# Reworking a minibinder against NHP2-like protein 1

The surface this binder covered on NHP2-like protein 1 combined a loop near the N-terminus, a helix bearing both hydrophobic and acidic side chains, and the end of the C-terminal helix. The binder was a helical miniprotein of 89 residues.

Target sequence: MTEPEVNPKAYPLADATLTKTILDLVQQASNYKQLRKGANEATKTLNRGISEFIVMAADAEPLEIILHLPLLCEDKNVPYVFVRSKQALGRACGVSRPVIATSVTIKEGSQLKPQIQSVQMAIERLLV

Starting binder sequence: DPTLRRARAVHADMLEGGFASPARTRRLAGRARELQRRVRRMGNREATELADRLADAVDRIARGERPLDHAVFKTMIRLYRAIRRHLEQ

Co-folded model of the target and the binder:
Amino acid sequence: MTEPEVNPKAYPLADATLTKTILDLVQQASNYKQLRKGANEATKTLNRGISEFIVMAADAEPLEIILHLPLLCEDKNVPYVFVRSKQALGRACGVSRPVIATSVTIKEGSQLKPQIQSVQMAIERLLV
Amino acid sequence: DPTLRRARAVHADMLEGGFASPARTRRLAGRARELQRRVRRMGNREATELADRLADAVDRIARGERPLDHAVFKTMIRLYRAIRRHLEQ
């Protein structure tokens, strides 16, 4: 097997095009204060029912530290997706450190709603 | 609800430790077979077919006939999701 390197459990994995769309939306969500960063914060948003979708990094080491998130997402019917790079996710979040998990949160009247819905639909097509 | 709890346990094991060693994979296979038996007792043909496929998929990995790769994991997650939908009705 040549490279990826990506753990089979990092499912679903966004392709390059969807990754760009997701990371652009994450950056906008940060700007609109609709973003929570980190595995613990993502867990809290899932338990509180305020998450629109979850983004994880497939290169988290070890991956097992975030694998409870797919479990919770399935229980809560929240879309979830992996991108390849925690460094790229960190940059999209506006921080200078890697980020292994984020939650884009519900905000009434958000200008991002159409983009959020588009990403949610794209993720659901991967999970079908 | 006991069948739903067993389905969730299989899902958690698939994600966390169920494929970490041959012994753990055999335990996961046993759990998938128990889920299969419980689903069969419910009498829903579609759910039974899905549970059969999930148990067979884990068994193939446990017997060394198929490695755990992206395609297999994707199939198992899709099967779990479909089984869960039947159990929640």

Binder helix 1 laid H11, A12 and L15 around target L71, while binder R8 paired with target D75. On binder helix 4, H70, F73, K74 and I77 covered the target loop around P8 and Y11, and R81 and R84 met target E74 and D75.

All structures and binding outcomes here were computed, and none was measured. Each candidate was made from the best design so far, called the reference, and compared with it.

## 1. E16T and R78Y

Once E16T and R78Y were introduced, the predicted interaction stayed about the same. Binder loop residue E16 had only grazed the target, whereas threonine made a backbone hydrogen bond to target K9. On helix 4, tyrosine gave up arginine's hydrogen bond to the backbone of target V128 and most of its packing there. The effects may have cancelled or both been small. Neither change was kept.

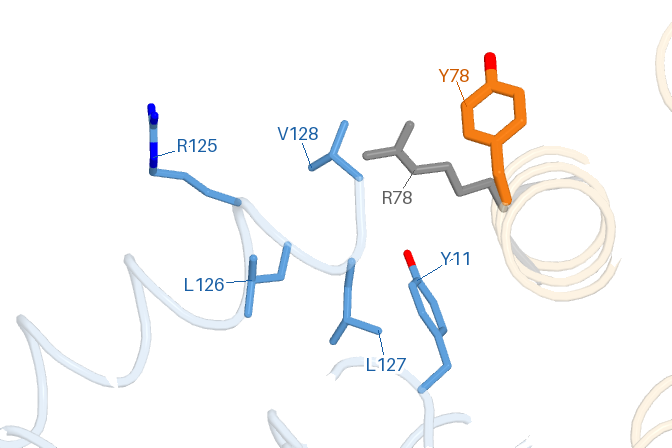
R78Y near target Y11, L127 and V128, with the old side chain gray, the new one orange and target residues blue. In every panel, a dashed line is a polar contact in that particular model; the text follows the consensus of the predictions, so the two can differ.

## 2. E16F and R27H

The predicted binding outcome for E16F with R27H was a gain over the reference. Phenylalanine settled against target L67 and H68, although binder L15 lost its packing with target P70. Position 27, on helix 2, had no lasting contact either way. That made F16 the likelier cause, plausibly by covering hydrophobic surface and removing a negative charge near target E64, but it was not tested alone. Both changes were carried forward.

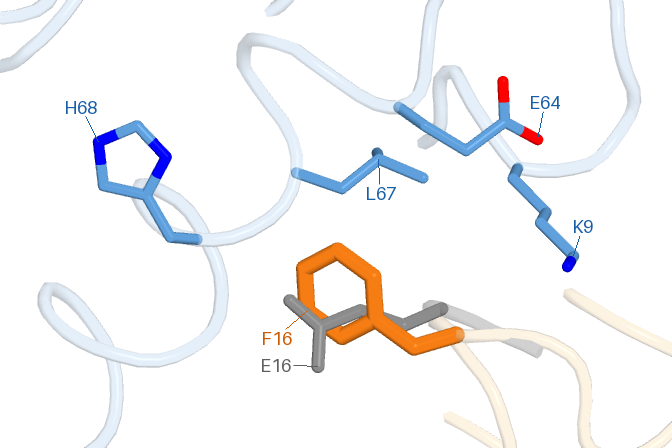
E16F beside target K9, E64, L67 and H68.

## 3. D69V and F73V

With D69V and F73V, binding was expected to be far weaker than the reference's. The F73 ring on helix 4 had rested against target P8, K9 and Y11, while valine only brushed Y11. Loop residue V69 picked up target P8, but helix 1 lost packing against target L71, E74 and D75. A small branched side chain probably could not fill the ring's place, though D69V may have shared the blame. The reference stood.

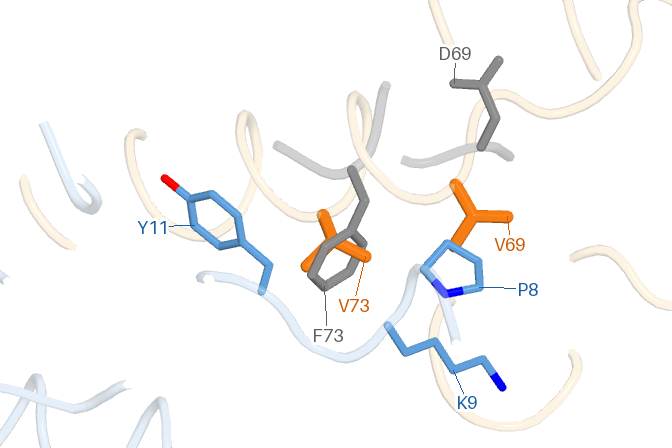
F73V and D69V with target P8, K9 and Y11.

## 4. R81E

The R81E variant's modelled binding fell far short of the reference's. From helix 4, arginine had formed salt bridges with target E74 and E124 and a hydrogen bond to the backbone of target L127. With glutamate, the binder could not be placed reliably, so there were no new contacts to read. Repulsion from the target's glutamates was the natural inference, and R81 stayed.

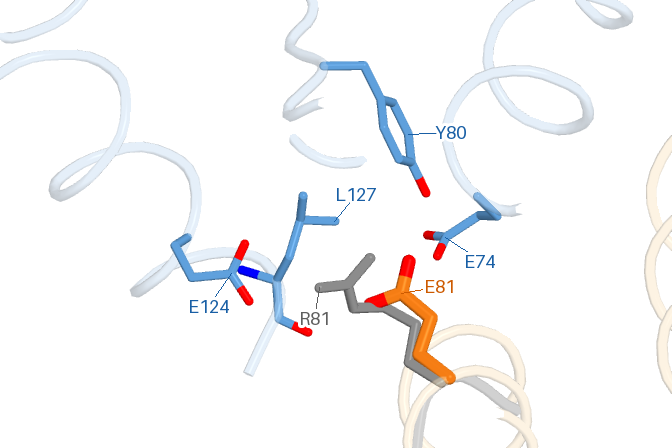
R81E laid onto the earlier design's pose, with target E74, Y80, E124 and L127.

## 5. M14D

In silico, the M14D variant's affinity declined sharply. Methionine on helix 1 had hardly touched target K9, while aspartate gave it a salt bridge, a backbone hydrogen bond and packing. However, binder R8, H11 and A12 lost packing along the target helix. The new charge pair may have come at the cost of how helix 1 was seated, and the change was dropped.

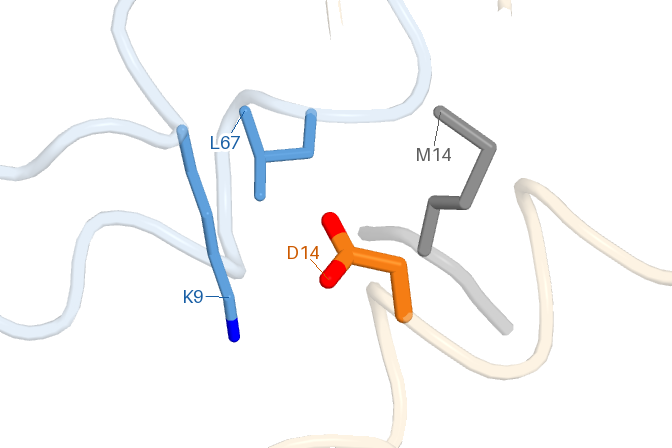
M14D near target K9 and L67, with the old binder laid onto the new pose.

## 6. F16L and R84K

With F16L and R84K, the binder was predicted to outperform the reference. Leucine held on to target L67 and let go of H68. On helix 4, lysine kept the hydrogen bond to the backbone of target E74, and the salt bridge moved from target D75 to E74. Binder L15 also regained target P70. An aromatic ring thus seemed unnecessary at position 16, though neither change could be credited alone. This candidate became the reference.

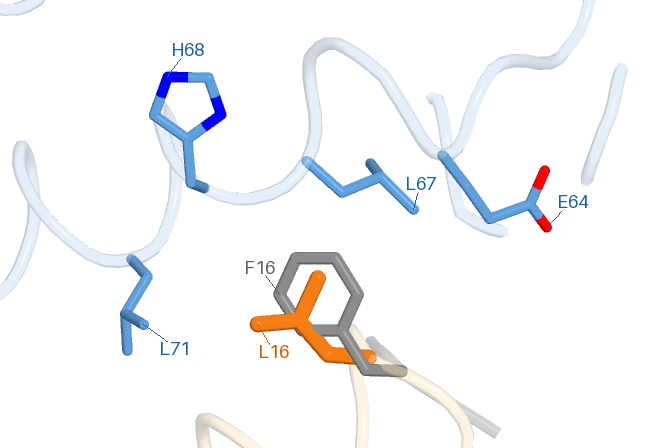
F16L beside target E64, L67, H68 and L71.

## 7. L16A and R81L

Once L16A and R81L were introduced, the modelled interaction weakened greatly. L81 still lay against target E74 and L127 but lacked arginine's salt bridges and hydrogen bond. A16 traded packing on target L67 for a backbone hydrogen bond to target K9. Lost charge pairing and lost hydrophobic cover could each have contributed, and the pair was discarded.

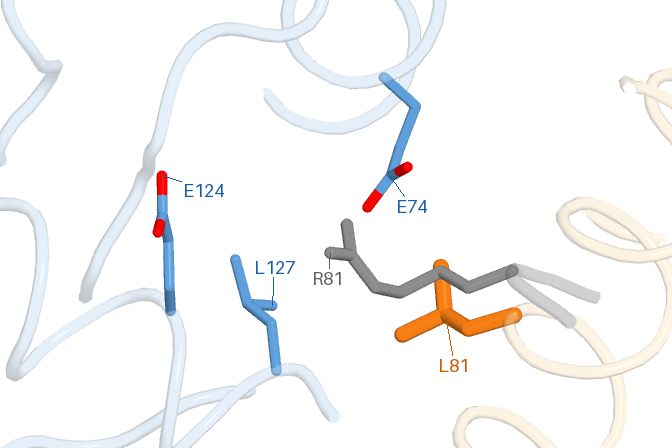
R81L among target E74, E124 and L127.

## 8. D69W and K84N

Against the reference, the computed outcome for D69W with K84N was a wash. Tryptophan leaned on target P8, which aspartate had scarcely reached, while asparagine lost lysine's hold on target E74. Either the added packing compensated or the K84 contacts were worth little. The reference was unchanged.

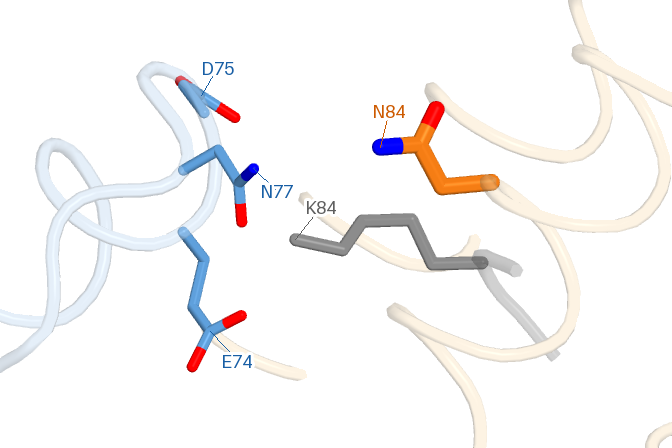
K84N near target E74, D75 and N77.

## 9. R8K and F19N

For R8K with F19N, expected binding was on par with the reference's. Lysine on helix 1 preserved the salt bridge to target D75 and also packed against it, suggesting that either positive side chain could serve. Binder loop position 19 only skimmed target K9, before and after. Neither change was adopted.

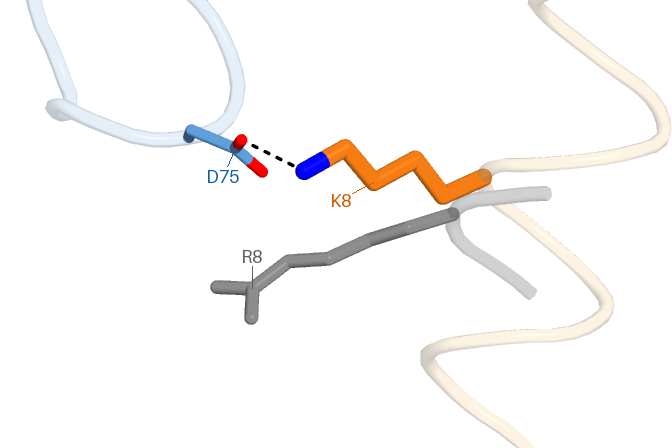
R8K beside target D75.

## 10. F73Y and R81K

The variant with F73Y and R81K underperformed the reference by a wide margin in predicted binding. K81 still paired with target E74 but lost the links to target E124 and the L127 backbone. Y73 kept target P8 and K9 and lost Y11. Lysine may have lacked the reach and broad hydrogen-bonding head that let arginine span this site, although this candidate did not separate the changes. Both were dropped.

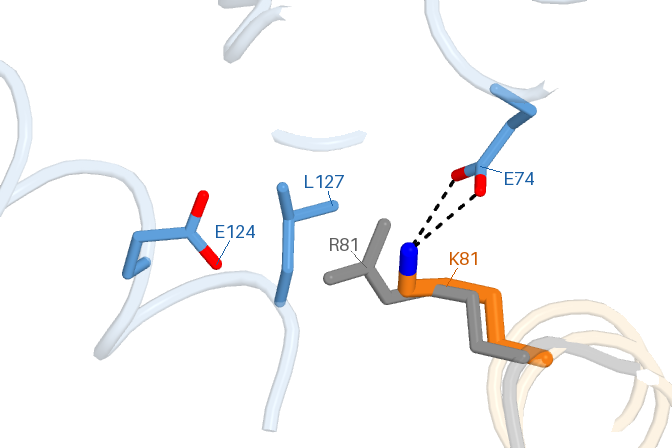
R81K with target E74, E124 and L127.

## 11. L15Y and R78I

In silico, affinity declined with L15Y and R78I. On helix 1, tyrosine retained leucine's contacts with target K9, P70 and L71 and added L67. I78 stayed against target V128 but lost arginine's hydrogen bonds to target Y11 and the V128 backbone. Those losses were one possible cause, and the contacts showed no clear penalty for the bulkier Y15. The reference remained.

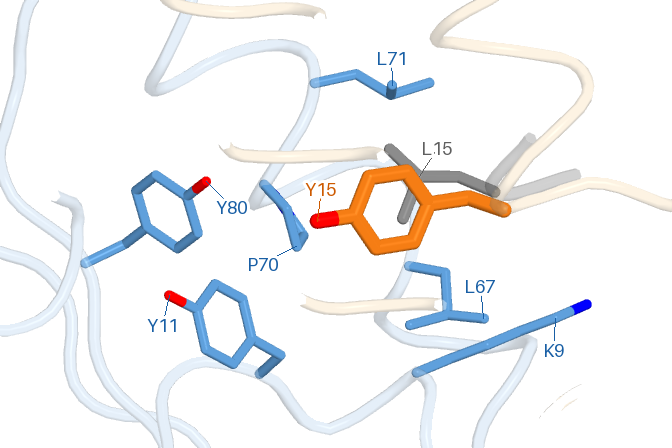
L15Y among target K9, L67, P70 and L71.

## 12. R24K and T25V

Carrying R24K and T25V, the binder was predicted to perform like the reference. Both positions sat on helix 2 and made no consistent contact with the target in either form, which fitted the neutral result. The changes were not retained.

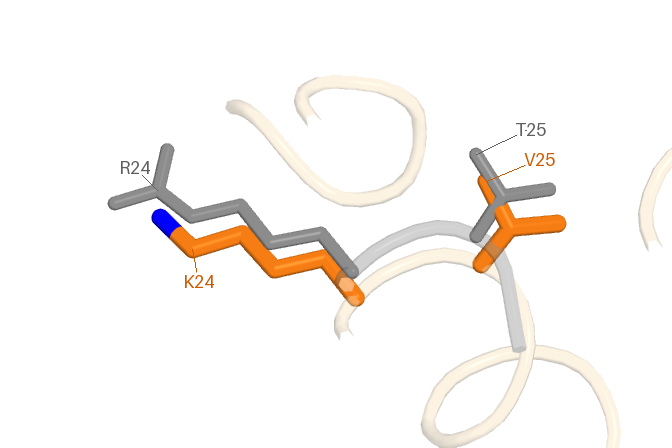
R24K and T25V, with no target residue close enough to be drawn.

## 13. R81N

Once R81N was introduced, the predicted interaction weakened drastically. Arginine had linked target E74, E124 and L127, but the asparagine variant yielded no trustworthy pose. Since asparagine is short and neutral, this suggested that losing arginine was costly even without adding a repelling charge. R81 was kept.

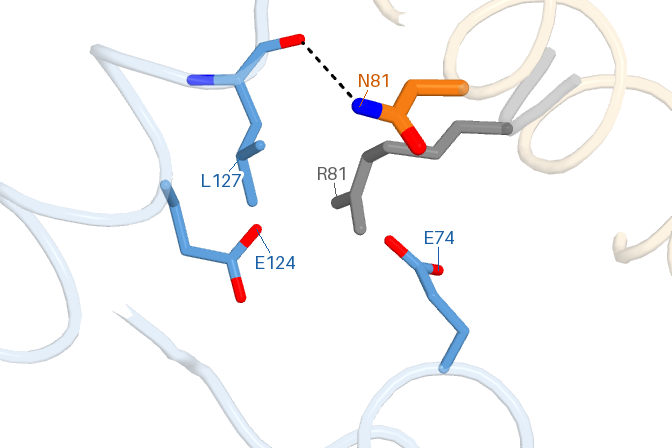
R81N with target E74, E124 and L127.

## 14. I77V

The modelled outcome for I77V was a draw with the reference. Valine on helix 4 rested against target Y11 as isoleucine had, so the extra carbon apparently mattered little. The reference kept I77.

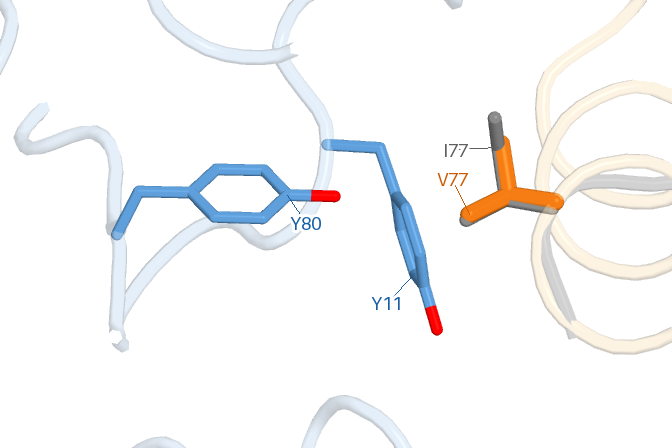
I77V near target Y11 and Y80.

## 15. Y80F

For the binder's Y80F variant, binding was expected to be stronger than the reference's. Tyrosine on helix 4 had only grazed target E74 and D75, whereas phenylalanine packed against E74. Helix 1 contacts shifted too: binder R8 gained packing on target D75, L15 exchanged target P70 for K9 and L67, and H11 and M14 lost contacts. Removing the hydroxyl may have let the ring sit closer without burying a polar group. This became the new reference.

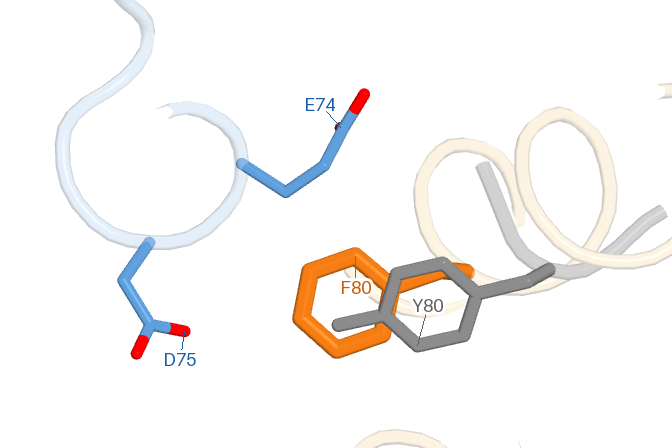
Binder Y80F beside target E74 and D75.

## 16. R81E

On this new background, the R81E variant's computed binding lagged far behind the reference's. Arginine's salt bridges to target E74 and E124 disappeared, and glutamate found no stable partner. As in candidate 4, charge repulsion was a likely contributor, and the change was rejected.

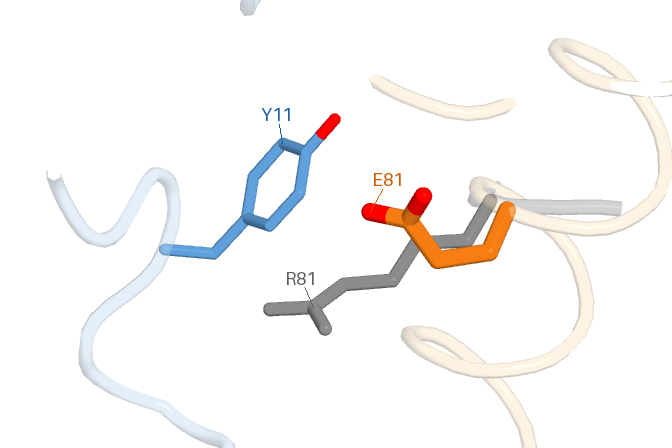
R81E with target Y11, the old binder laid onto the new pose.

## 17. F73Y

In silico, the F73Y variant's affinity matched the reference's. Tyrosine covered target P8, K9 and Y11 just as phenylalanine had. This pointed toward R81K as the main problem in candidate 10, although the background had since changed at binder position 80. F73 stayed.

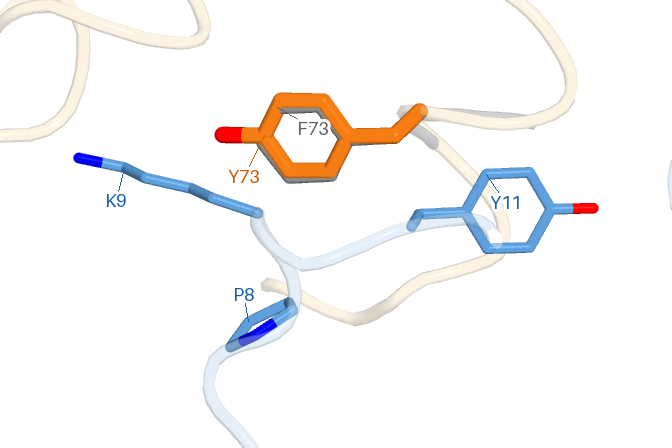
F73Y against target P8, K9 and Y11.

## 18. H70D and F73Q

With H70D and F73Q, the binder's predicted performance was level with the reference's. On helix 4, D70 kept target Y11 but lost histidine's packing on P8 and its hydrogen bonds to the N7 and P8 backbone. Q73 still lay along target K9 and Y11, perhaps because it reached further than the valine of candidate 3. The contacts did not explain why the losses cost so little. Neither change was taken forward.

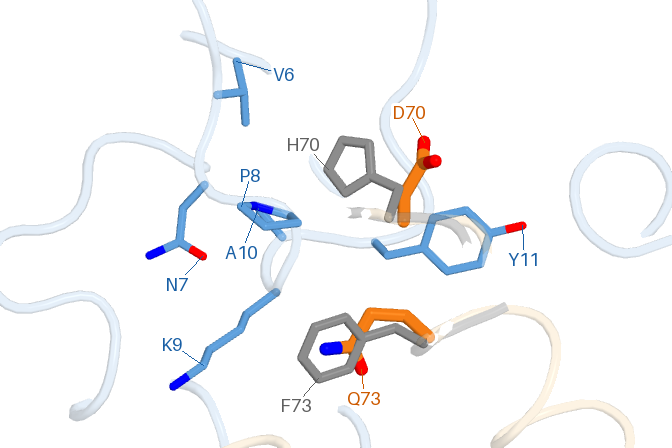
H70D and F73Q along the target loop from V6 to Y11.

## 19. R8A and R81M

Once R8A and R81M were introduced, the modelled interaction weakened. A8 no longer engaged target D75, and M81 lay against target L127 without the salt bridges to E74 and E124. Binder L16 also lost target L67. Removing positive charge opposite an acidic surface probably explained the decline, though the share of each change was unknown. Both were discarded.

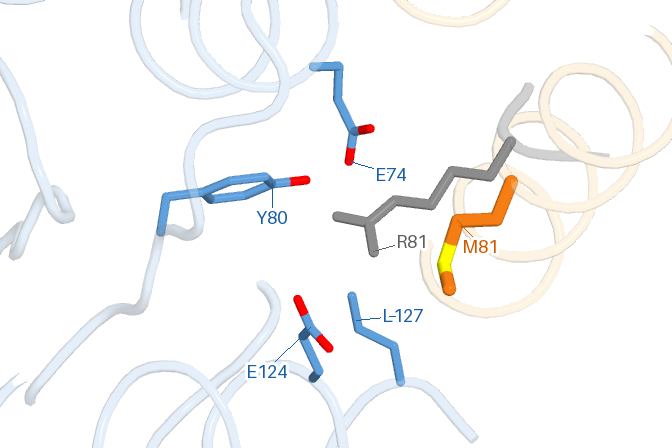
R81M among target E74, Y80, E124 and L127.

## The final design and what this target wants

The best design was candidate 15, which carried E16L, R27H, Y80F and R84K. Its predicted binding was far better than the starting design's, and its interface was modelled with confidence.

Final binder sequence: DPTLRRARAVHADMLLGGFASPARTRHLAGRARELQRRVRRMGNREATELADRLADAVDRIARGERPLDHAVFKTMIRLFRAIKRHLEQ

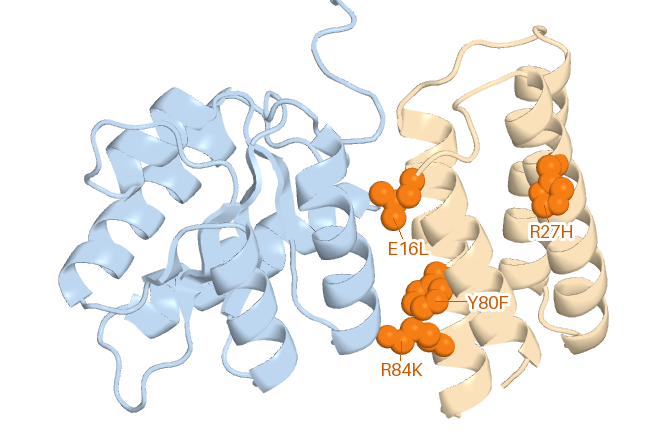
The final complex, with the target pale blue, the binder pale orange and side chains that differ from the start as orange spheres.

Above all, the predictions favored arginine at binder position 81, between target E74 and E124. Every candidate that replaced it fared worse, though only glutamate and asparagine were tested alone. Nearby, they preferred phenylalanine to tyrosine at binder position 80. Arginine or lysine served at position 8 opposite target D75, while the charge at position 84 appeared dispensable alongside D69W.

Over target L67 and L71, the favored designs placed binder H11, A12 and L15, plus a sizeable hydrophobic residue at position 16. Against target K9 and Y11, binder position 73 seemed to need reach more than aromaticity, accepting phenylalanine, tyrosine or, with H70D, glutamine. Position 77 took isoleucine or valine.

The predictions argued against acidic residues at binder positions 14 and 81, and against the pairs D69V with F73V and L15Y with R78I. Overall, they favored a binder that covered the target's hydrophobic patches closely and held an arginine between its glutamates.